Ranked nanobody variants against alpha-ribazole phosphatase

The target was alpha-ribazole phosphatase from Bacteroidota: MEIYLIRHTTPRIEKGTCYGQADLELEETFKQEAGDVLSRITMSPDNLIYSSPLKRCYKLAEKIGSTIITDKRLMELNFGEWELKNWDAINKKELDKWMTDFVDEIVPGGESYTQLASRSISFLNEVMQKQDTNVIIVTHAGVIRALLSHILRIELKDSFQIKLTYGDVIKLKKEEGNLTVVSKLSIRE

The starting nanobody, numbered sequentially and not by an antibody scheme, was: DVQLVESGGGLVQPGGSLRLSCAASGFTGPFLMMGWFRQAPGKEREFIGSIITGSGNTFYAVSEKGRFTISRDNSKNTLYLQMNSLRPEDTAVYYCAANRDPFDSYYDYWGQGTLVTVSS

Structure prediction before any mutation:
Amino acid sequence: MEIYLIRHTTPRIEKGTCYGQADLELEETFKQEAGDVLSRITMSPDNLIYSSPLKRCYKLAEKIGSTIITDKRLMELNFGEWELKNWDAINKKELDKWMTDFVDEIVPGGESYTQLASRSISFLNEVMQKQDTNVIIVTHAGVIRALLSHILRIELKDSFQIKLTYGDVIKLKKEEGNLTVVSKLSIRE
Amino acid sequence: DVQLVESGGGLVQPGGSLRLSCAASGFTGPFLMMGWFRQAPGKEREFIGSIITGSGNTFYAVSEKGRFTISRDNSKNTLYLQMNSLRPEDTAVYYCAANRDPFDSYYDYWGQGTLVTVSS
């Protein structure tokens, strides 16, 4: 059993904006970026496709196949009241508090990274129990880092050391109930 | 305007040491993570190591194997890179970088760089 974790393509958003679960539009480069993603996956007619319901993930999943199962556990971190603010405009007290323990601190009106990791791992475990076919999962950076940290036994507070860019494709292989990362991972740049 | 400014580069003999500094100015909010990168002539920019400002945890590229130490002075908002046992292949422009969004893979702030030359 092989699993692809795919980060969505570049969203249309001003640089430096916090966005989380805001349902952003696609950037003009979407078609080219999607083509690059498709070139990096091995397609099979029996692949199952899961996607975050957010547009930037779902539209990419539509380029991969026609039958897509959405799951809300695949959504990015809920940044709550901070969504669509410039990071420089977020209340400094709230931001400072969150940055001292961003793993367990809950964003006002949102969720913690631990909560995101829990729902992401719950999804992955369910898929691994129910499916024997290859799986494609189109999701977000936070979800991918949480899942990779779980598989690699990296603490969540250290998970963003894992480099991810828009349209990245990470391949996993399930053998004897264990997951291994097949793709070469890079330290953050 | 937020600026990162590196200093402490220069010419050093093989086996020598240098301490680089990165000062942040014009800044109005916290950085989540700060890091050091380098770029040798004709090569791609490479990651050296980083520090998570809240916890103080550091991470290093495998190739650095204990020769380099990253530290931060919270009171002065200054990042340091202590480089020991320098080799000619460490010759590069060294960059300081910072990030505020842990879920974005991009460093939003970069310094202009400081040149380190290791030559006998």

All structures and binding effects described here were computed, and none was measured in an experiment.

The first mutant changed binder glycine 54 to aspartate and tyrosine 107 to valine. Gly54, in CDR2, had grazed target Met99, while Tyr107, in CDR3, had rested against target Arg188 and Glu189. The result was a predicted loss against the starting design, which remained the reference. The mutant could not be placed reliably on the target, so contacts offered no explanation.

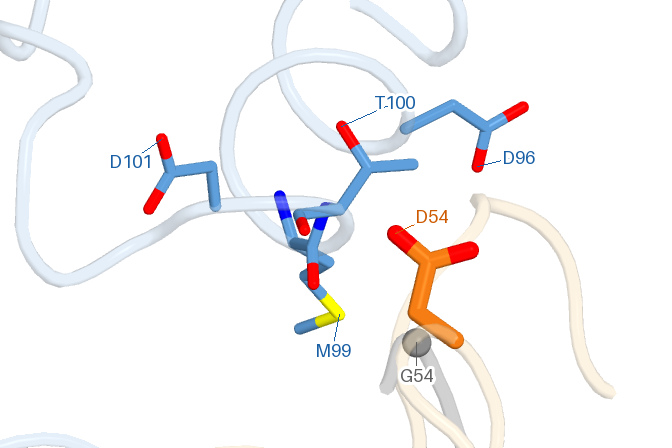
Glycine 54 to aspartate, laid onto the earlier pose near target Asp96, Met99, Thr100 and Asp101, with the old side chain gray, the new one orange and target residues blue. Here and below, any dashes link polar atoms that lie close in one sampled model; some don't hold up in repeat predictions, and the text doesn't count them.

Next, binder threonine 28 went to glutamate and aspartate 101 to leucine. Thr28, in CDR1, had hydrogen-bonded through its backbone to target Lys92, and Asp101, in CDR3, had lain against target Trp87. This pair also gave a predicted loss. No dependable pose emerged, and neither mutation could be blamed alone.

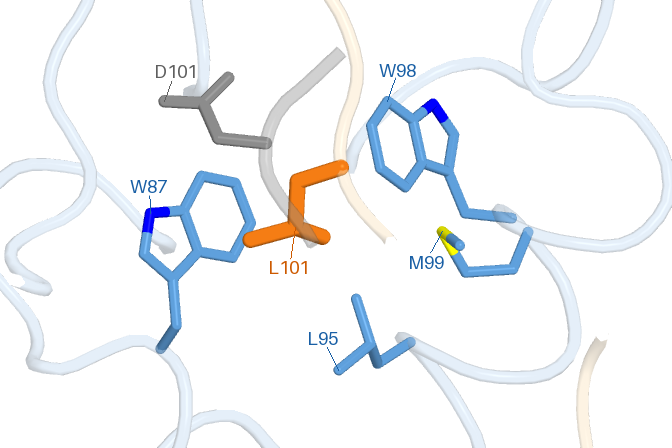
Aspartate 101 to leucine, with target Trp87, Leu95, Trp98 and Met99.

Another mutant changed binder threonine 28, the partner of target Lys92, to aspartate, and CDR3 asparagine 99, which had brushed target Arg188, to leucine. Predicted binding was about the same, and the reference stood. Asp28 kept only a faint contact with Lys92 while Leu99 settled against Arg188, so the effects may have offset each other.

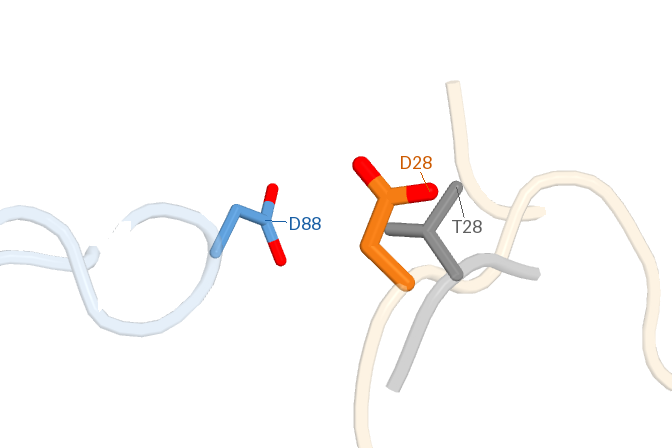
Threonine 28 to aspartate, beside target Asp88.

Binder glycine 29 and asparagine 99, lightly touching target Lys92 and Arg188 respectively, were then both changed to glutamate. Neither a predicted gain nor a loss followed. In a shifted pose, Glu29 formed a salt bridge with Lys92 and contacted target Asp88 and Leu95, while Glu99 found no steady partner. Repulsion between Glu29 and nearby target Asp96 may have cancelled any benefit.

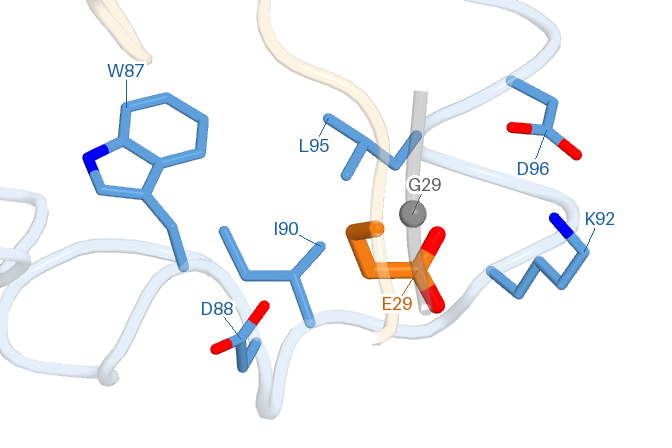
Glycine 29 to glutamate, among target Asp88, Lys92, Leu95 and Asp96.

A single CDR1 mutation, leucine 32 to valine, shortened a side chain that had leaned on target Met99 and Phe102. The prediction hardly moved. Val32 reached only Met99, which suggested that leucine's contact with Phe102 had been worth little.

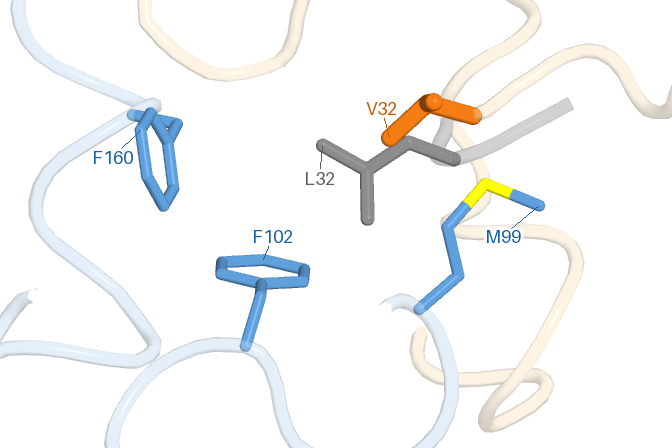
Leucine 32 to valine, with target Met99, Phe102 and Phe160.

At the same position, facing target Met99 and Phe102, the next mutation was leucine 32 to phenylalanine. It brought a large predicted gain and became the reference. Phe32 kept both contacts and extended to target Phe160, which binder Met33 no longer touched. The larger aromatic ring probably filled this hydrophobic patch as neither leucine nor valine could.

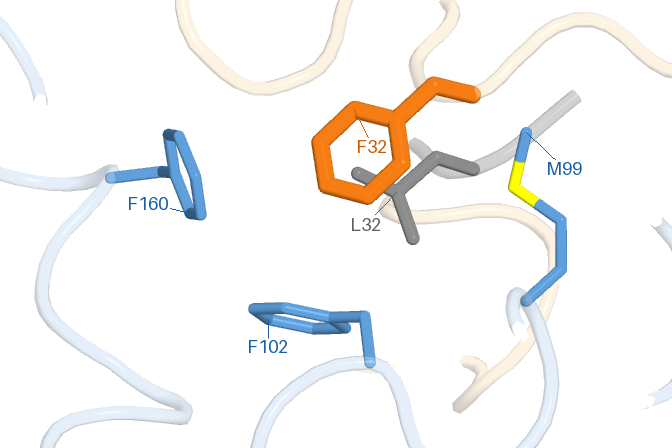
Leucine 32 to phenylalanine, with target Met99, Phe102 and Phe160.

In CDR3, aspartate 108 was changed to glutamate. Asp108 had lain along target Lys15 and hydrogen-bonded to it through the binder backbone. Predicted binding stayed level, and the mutation was not kept. Glu108 lost the packing but retained the hydrogen bond, as suited an interaction made by the main chain.

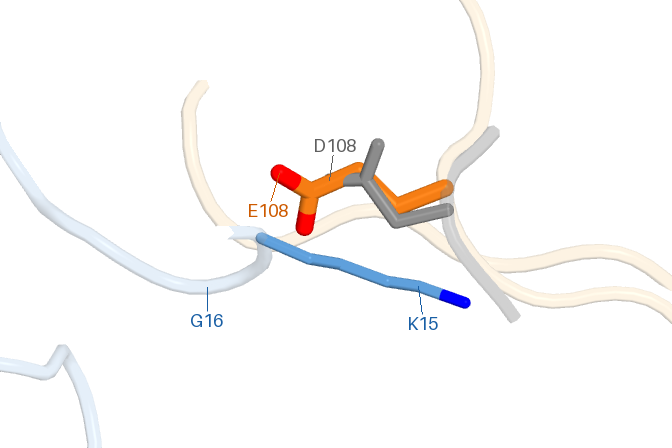
Aspartate 108 to glutamate, beside target Lys15 and Gly16.

The following mutant combined isoleucine 52 to valine in CDR2 with proline 102 to glutamate in CDR3. Ile52 had touched target Phe102 and Phe160, and binder Pro102 had nestled among target Phe79, Trp87 and Trp98. A large predicted loss resulted. Val52 retained only target Phe102, and Glu102 only Trp98. Reduced packing and a charge among aromatic rings were both plausible causes.

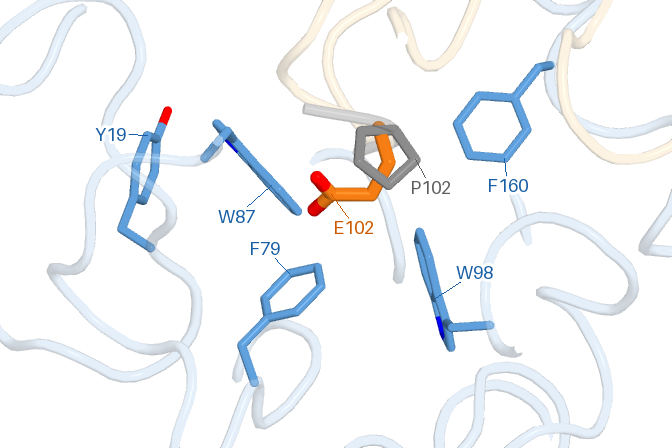
Proline 102 to glutamate, among target Tyr19, Phe79, Trp87, Trp98 and Phe160.

Binder arginine 100, which had rested on target Trp87 and formed a salt bridge with target Asp88, was changed to aspartate. The predicted loss was large. Asp100 only skimmed target Gly16 and Trp87, and binder Phe32 lost its contact with target Phe102. A short acidic side chain probably covered the tryptophan poorly and was unwelcome near Asp88.

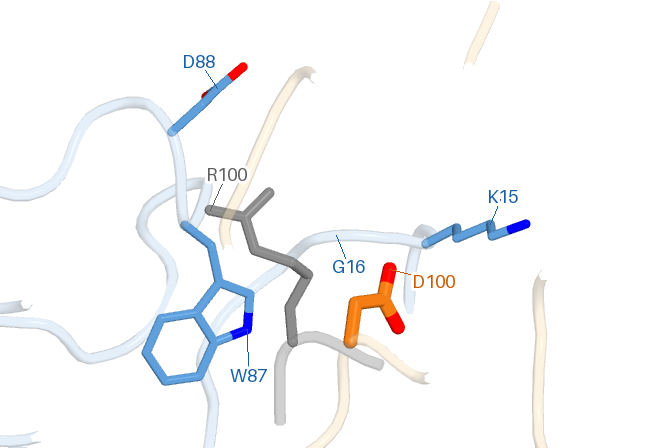
Arginine 100 to aspartate, with target Lys15, Gly16, Trp87 and Asp88.

Binder glycine 29 to phenylalanine was then paired with aspartate 101 to glutamine. Gly29 had been in slight contact with target Asp88, and Asp101 had adjoined target Trp87. A predicted gain made this mutant the reference. Phe29 spread over target Trp87, Asp88 and Leu95, while Gln101 lay against target Tyr19 and hydrogen-bonded to its backbone. Binder Phe32 also reached target Trp98, although binder Pro30 left Leu95 and Met99. Either mutation could have supplied the benefit.

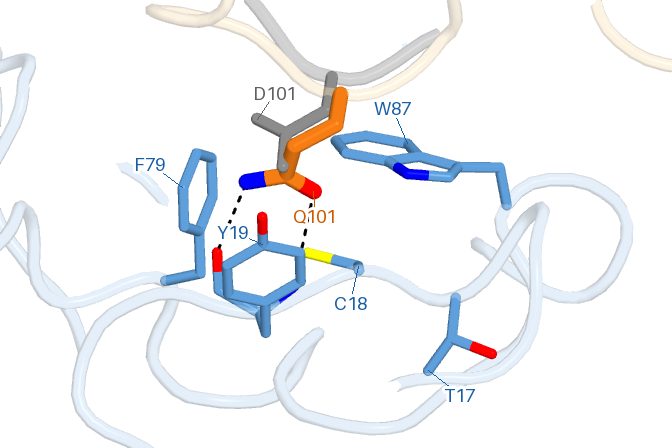
Aspartate 101 to glutamine, with target Thr17, Cys18, Tyr19, Phe79 and Trp87.

Two CDR3 mutations came next, glutamine 101 to phenylalanine and phenylalanine 103 to leucine. Gln101 had engaged target Tyr19, and Phe103 had occupied a pocket of target Leu77, Phe79, Tyr113, Gly142 and Phe160. Together they produced a large predicted loss. The pose moved, Phe101 traded Tyr19 for target Phe79 and Trp87, and Leu103 packed against Tyr113 alone, though its backbone still bonded to target Arg145. An underfilled pocket, the missing bond to Tyr19, or both could have been responsible.

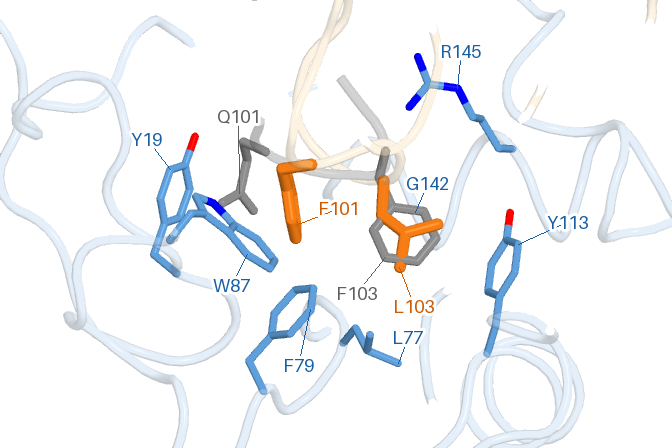
Glutamine 101 to phenylalanine and phenylalanine 103 to leucine, with target Tyr19, Leu77, Phe79, Trp87 and Tyr113.

In CDR2, serine 55, on the fringe of target Met99 and Phe102, was changed to proline. The prediction was essentially unchanged, so serine stayed. Pro55 pressed against Phe102, but binder Phe59 lost touch with target Phe160, perhaps an even trade.

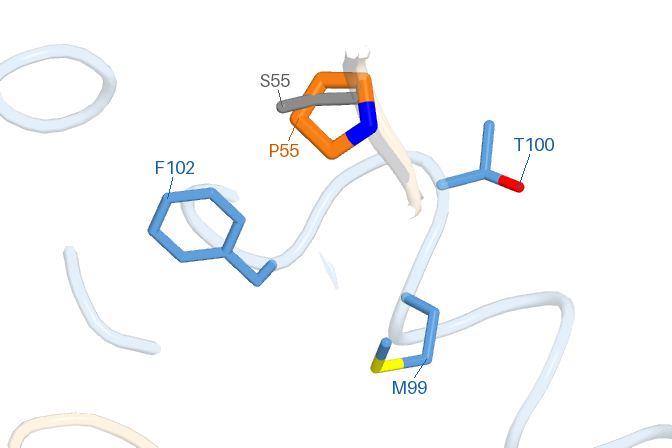
Serine 55 to proline, near target Met99, Thr100 and Phe102.

Binder phenylalanine 59 to arginine was tested with aspartate 108 to glutamine. Phe59, in CDR2, had covered target Asp158, Phe160 and Gln161, and Asp108 had contacted target Lys15. This mutant suffered a large predicted loss. Arg59 formed a salt bridge with Asp158 but gave up Phe160 and approached the like charge of target Lys157, while binder Asn57 lost its hydrogen bonds there. Gln108 kept only the backbone bond to Lys15. Since glutamate 108 had done likewise without penalty, Arg59 was the likelier cause, though it was not tested alone.

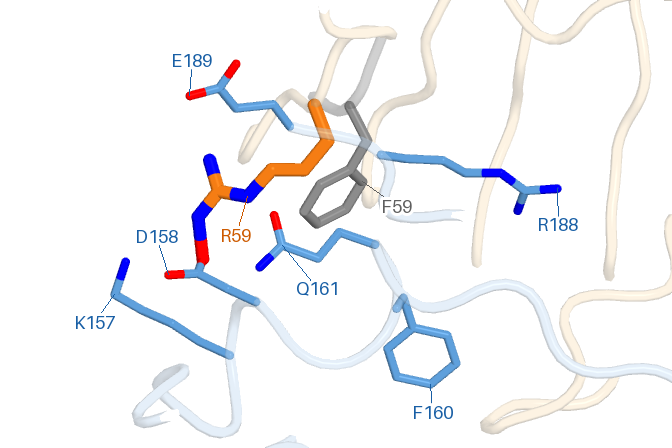
Phenylalanine 59 to arginine, with target Lys157, Asp158, Phe160, Gln161, Arg188 and Glu189.

The next mutant changed binder phenylalanine 29 to serine and asparagine 57 to arginine. Phe29 had lain across target Trp87, Asp88 and Leu95, and Asn57 had hydrogen-bonded to target Asp158 and the backbone of Lys157. The outcome was a predicted gain, and both mutations entered the reference. Ser29 hydrogen-bonded to the backbone of Trp87 and, through its own backbone, to Asp88, while Arg57 made a salt bridge with Asp158. These polar contacts apparently more than replaced those lost, but their separate shares were unknown.

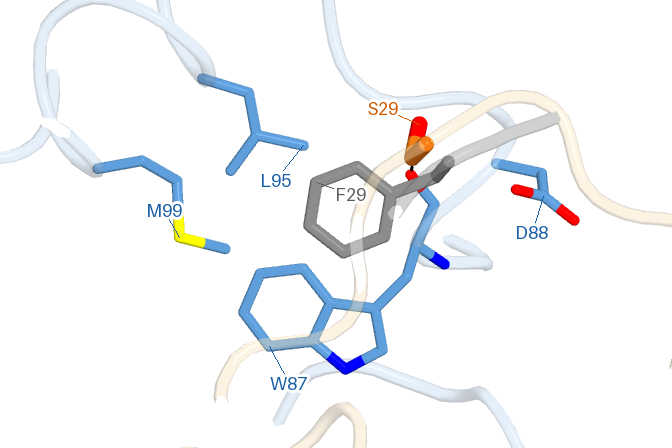
Phenylalanine 29 to serine, with target Trp87, Asp88, Leu95 and Met99.

Binder arginine 57 was then returned to asparagine, alongside arginine 100 to proline. Arg57 had paired with target Asp158, and Arg100 had engaged target Trp87 and Asp88. Predicted binding held steady, and the reference was retained. Asn57 recovered its hydrogen bonds, Pro100 stayed against Trp87, and binder Phe27 came into contact with Trp87 and Asp88. Neither salt bridge therefore seemed indispensable, and the earlier loss with Asp100 more likely reflected its negative charge or poor packing.

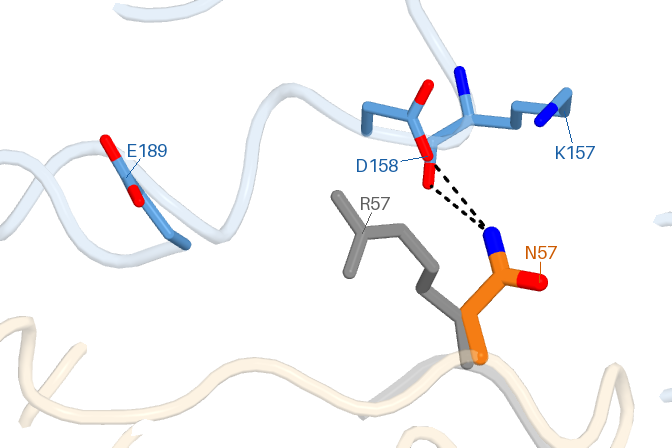
Arginine 57 to asparagine, near target Lys157, Asp158 and Glu189.

Binder phenylalanine 32, by now surrounded by target Trp98, Met99, Phe102 and Phe160, was changed to valine. A large predicted loss followed. Val32 touched only Met99, supporting the inference that this patch needed a side chain large enough to span it.

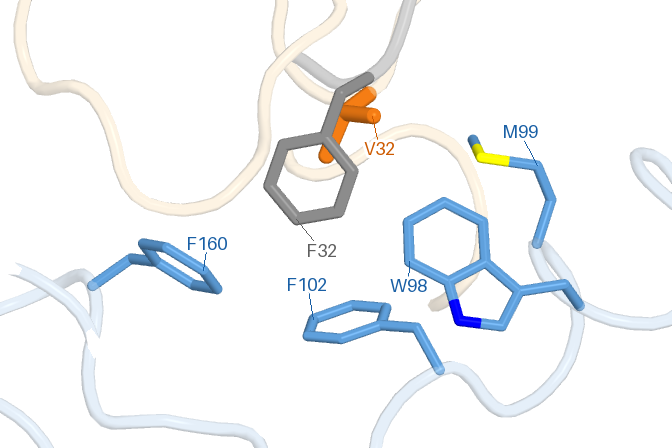
Phenylalanine 32 to valine, with target Trp98, Met99, Phe102 and Phe160.

In CDR3, aspartate 104 to proline was combined with tyrosine 106 to methionine. Asp104 had made a salt bridge with target Arg7 and a hydrogen bond to target Tyr166, on which Tyr106 had rested. There was no appreciable predicted gain or loss, and neither mutation was kept. Pro104 bonded to Arg7 through its backbone, and Met106 merely brushed target Leu164. The contacts did not readily explain this tolerance.

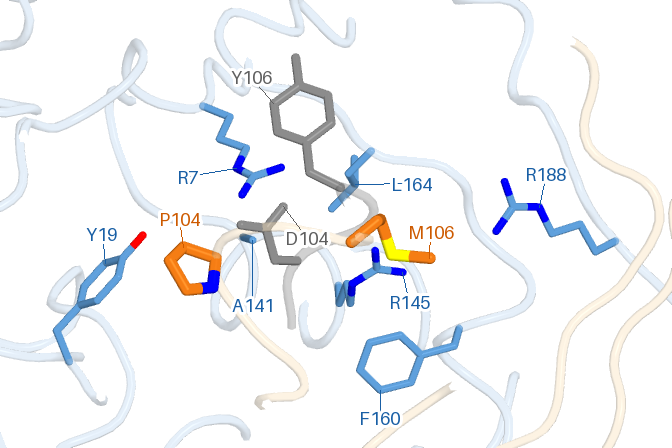
Aspartate 104 to proline and tyrosine 106 to methionine, with target Arg7, Tyr19, Arg145, Leu164 and Arg188.

The best design overall carried Ser29, Phe32, Arg57 and Gln101, and showed a large predicted gain over the start, with a confidently modelled interface. Its sequence was: DVQLVESGGGLVQPGGSLRLSCAASGFTSPFFMMGWFRQAPGKEREFIGSIITGSGRTFYAVSEKGRFTISRDNSKNTLYLQMNSLRPEDTAVYYCAANRQPFDSYYDYWGQGTLVTVSS

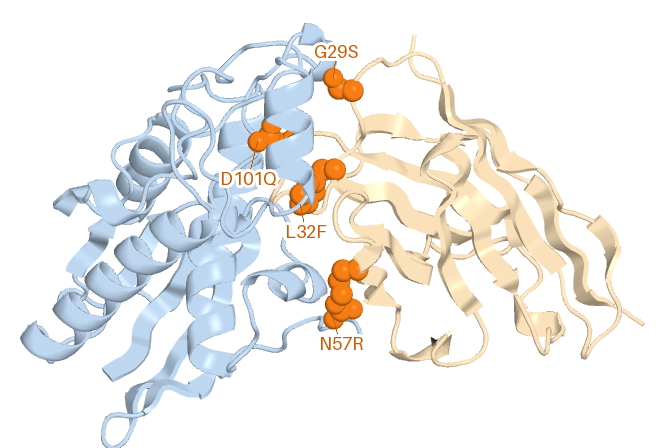
The whole final complex, with the target pale blue, the binder pale orange and side chains that differ from the start as orange spheres.

Taken together, the predictions favored a hydrophobic core with polar contacts around it. The clearest preference was for phenylalanine at binder position 32, spanning target Trp98, Met99, Phe102 and Phe160. Binder Ile52 and Phe59 also met Phe160, binder Pro102 sat among target aromatic rings, and binder Phe103 filled the pocket by target Tyr113, although the evidence for these came from paired mutations. Binder position 100 appeared to need a side chain that lay against target Trp87, as arginine and proline did. Again on paired evidence, the predictions favored binder Gln101 and Ser29 for hydrogen bonds to the target backbone, and accepted arginine or asparagine at 57 opposite target Asp158. They argued against smaller aliphatic residues at 32 and aspartate at 100, and, less certainly, against charged residues at 59 or 102 and a smaller side chain at 103.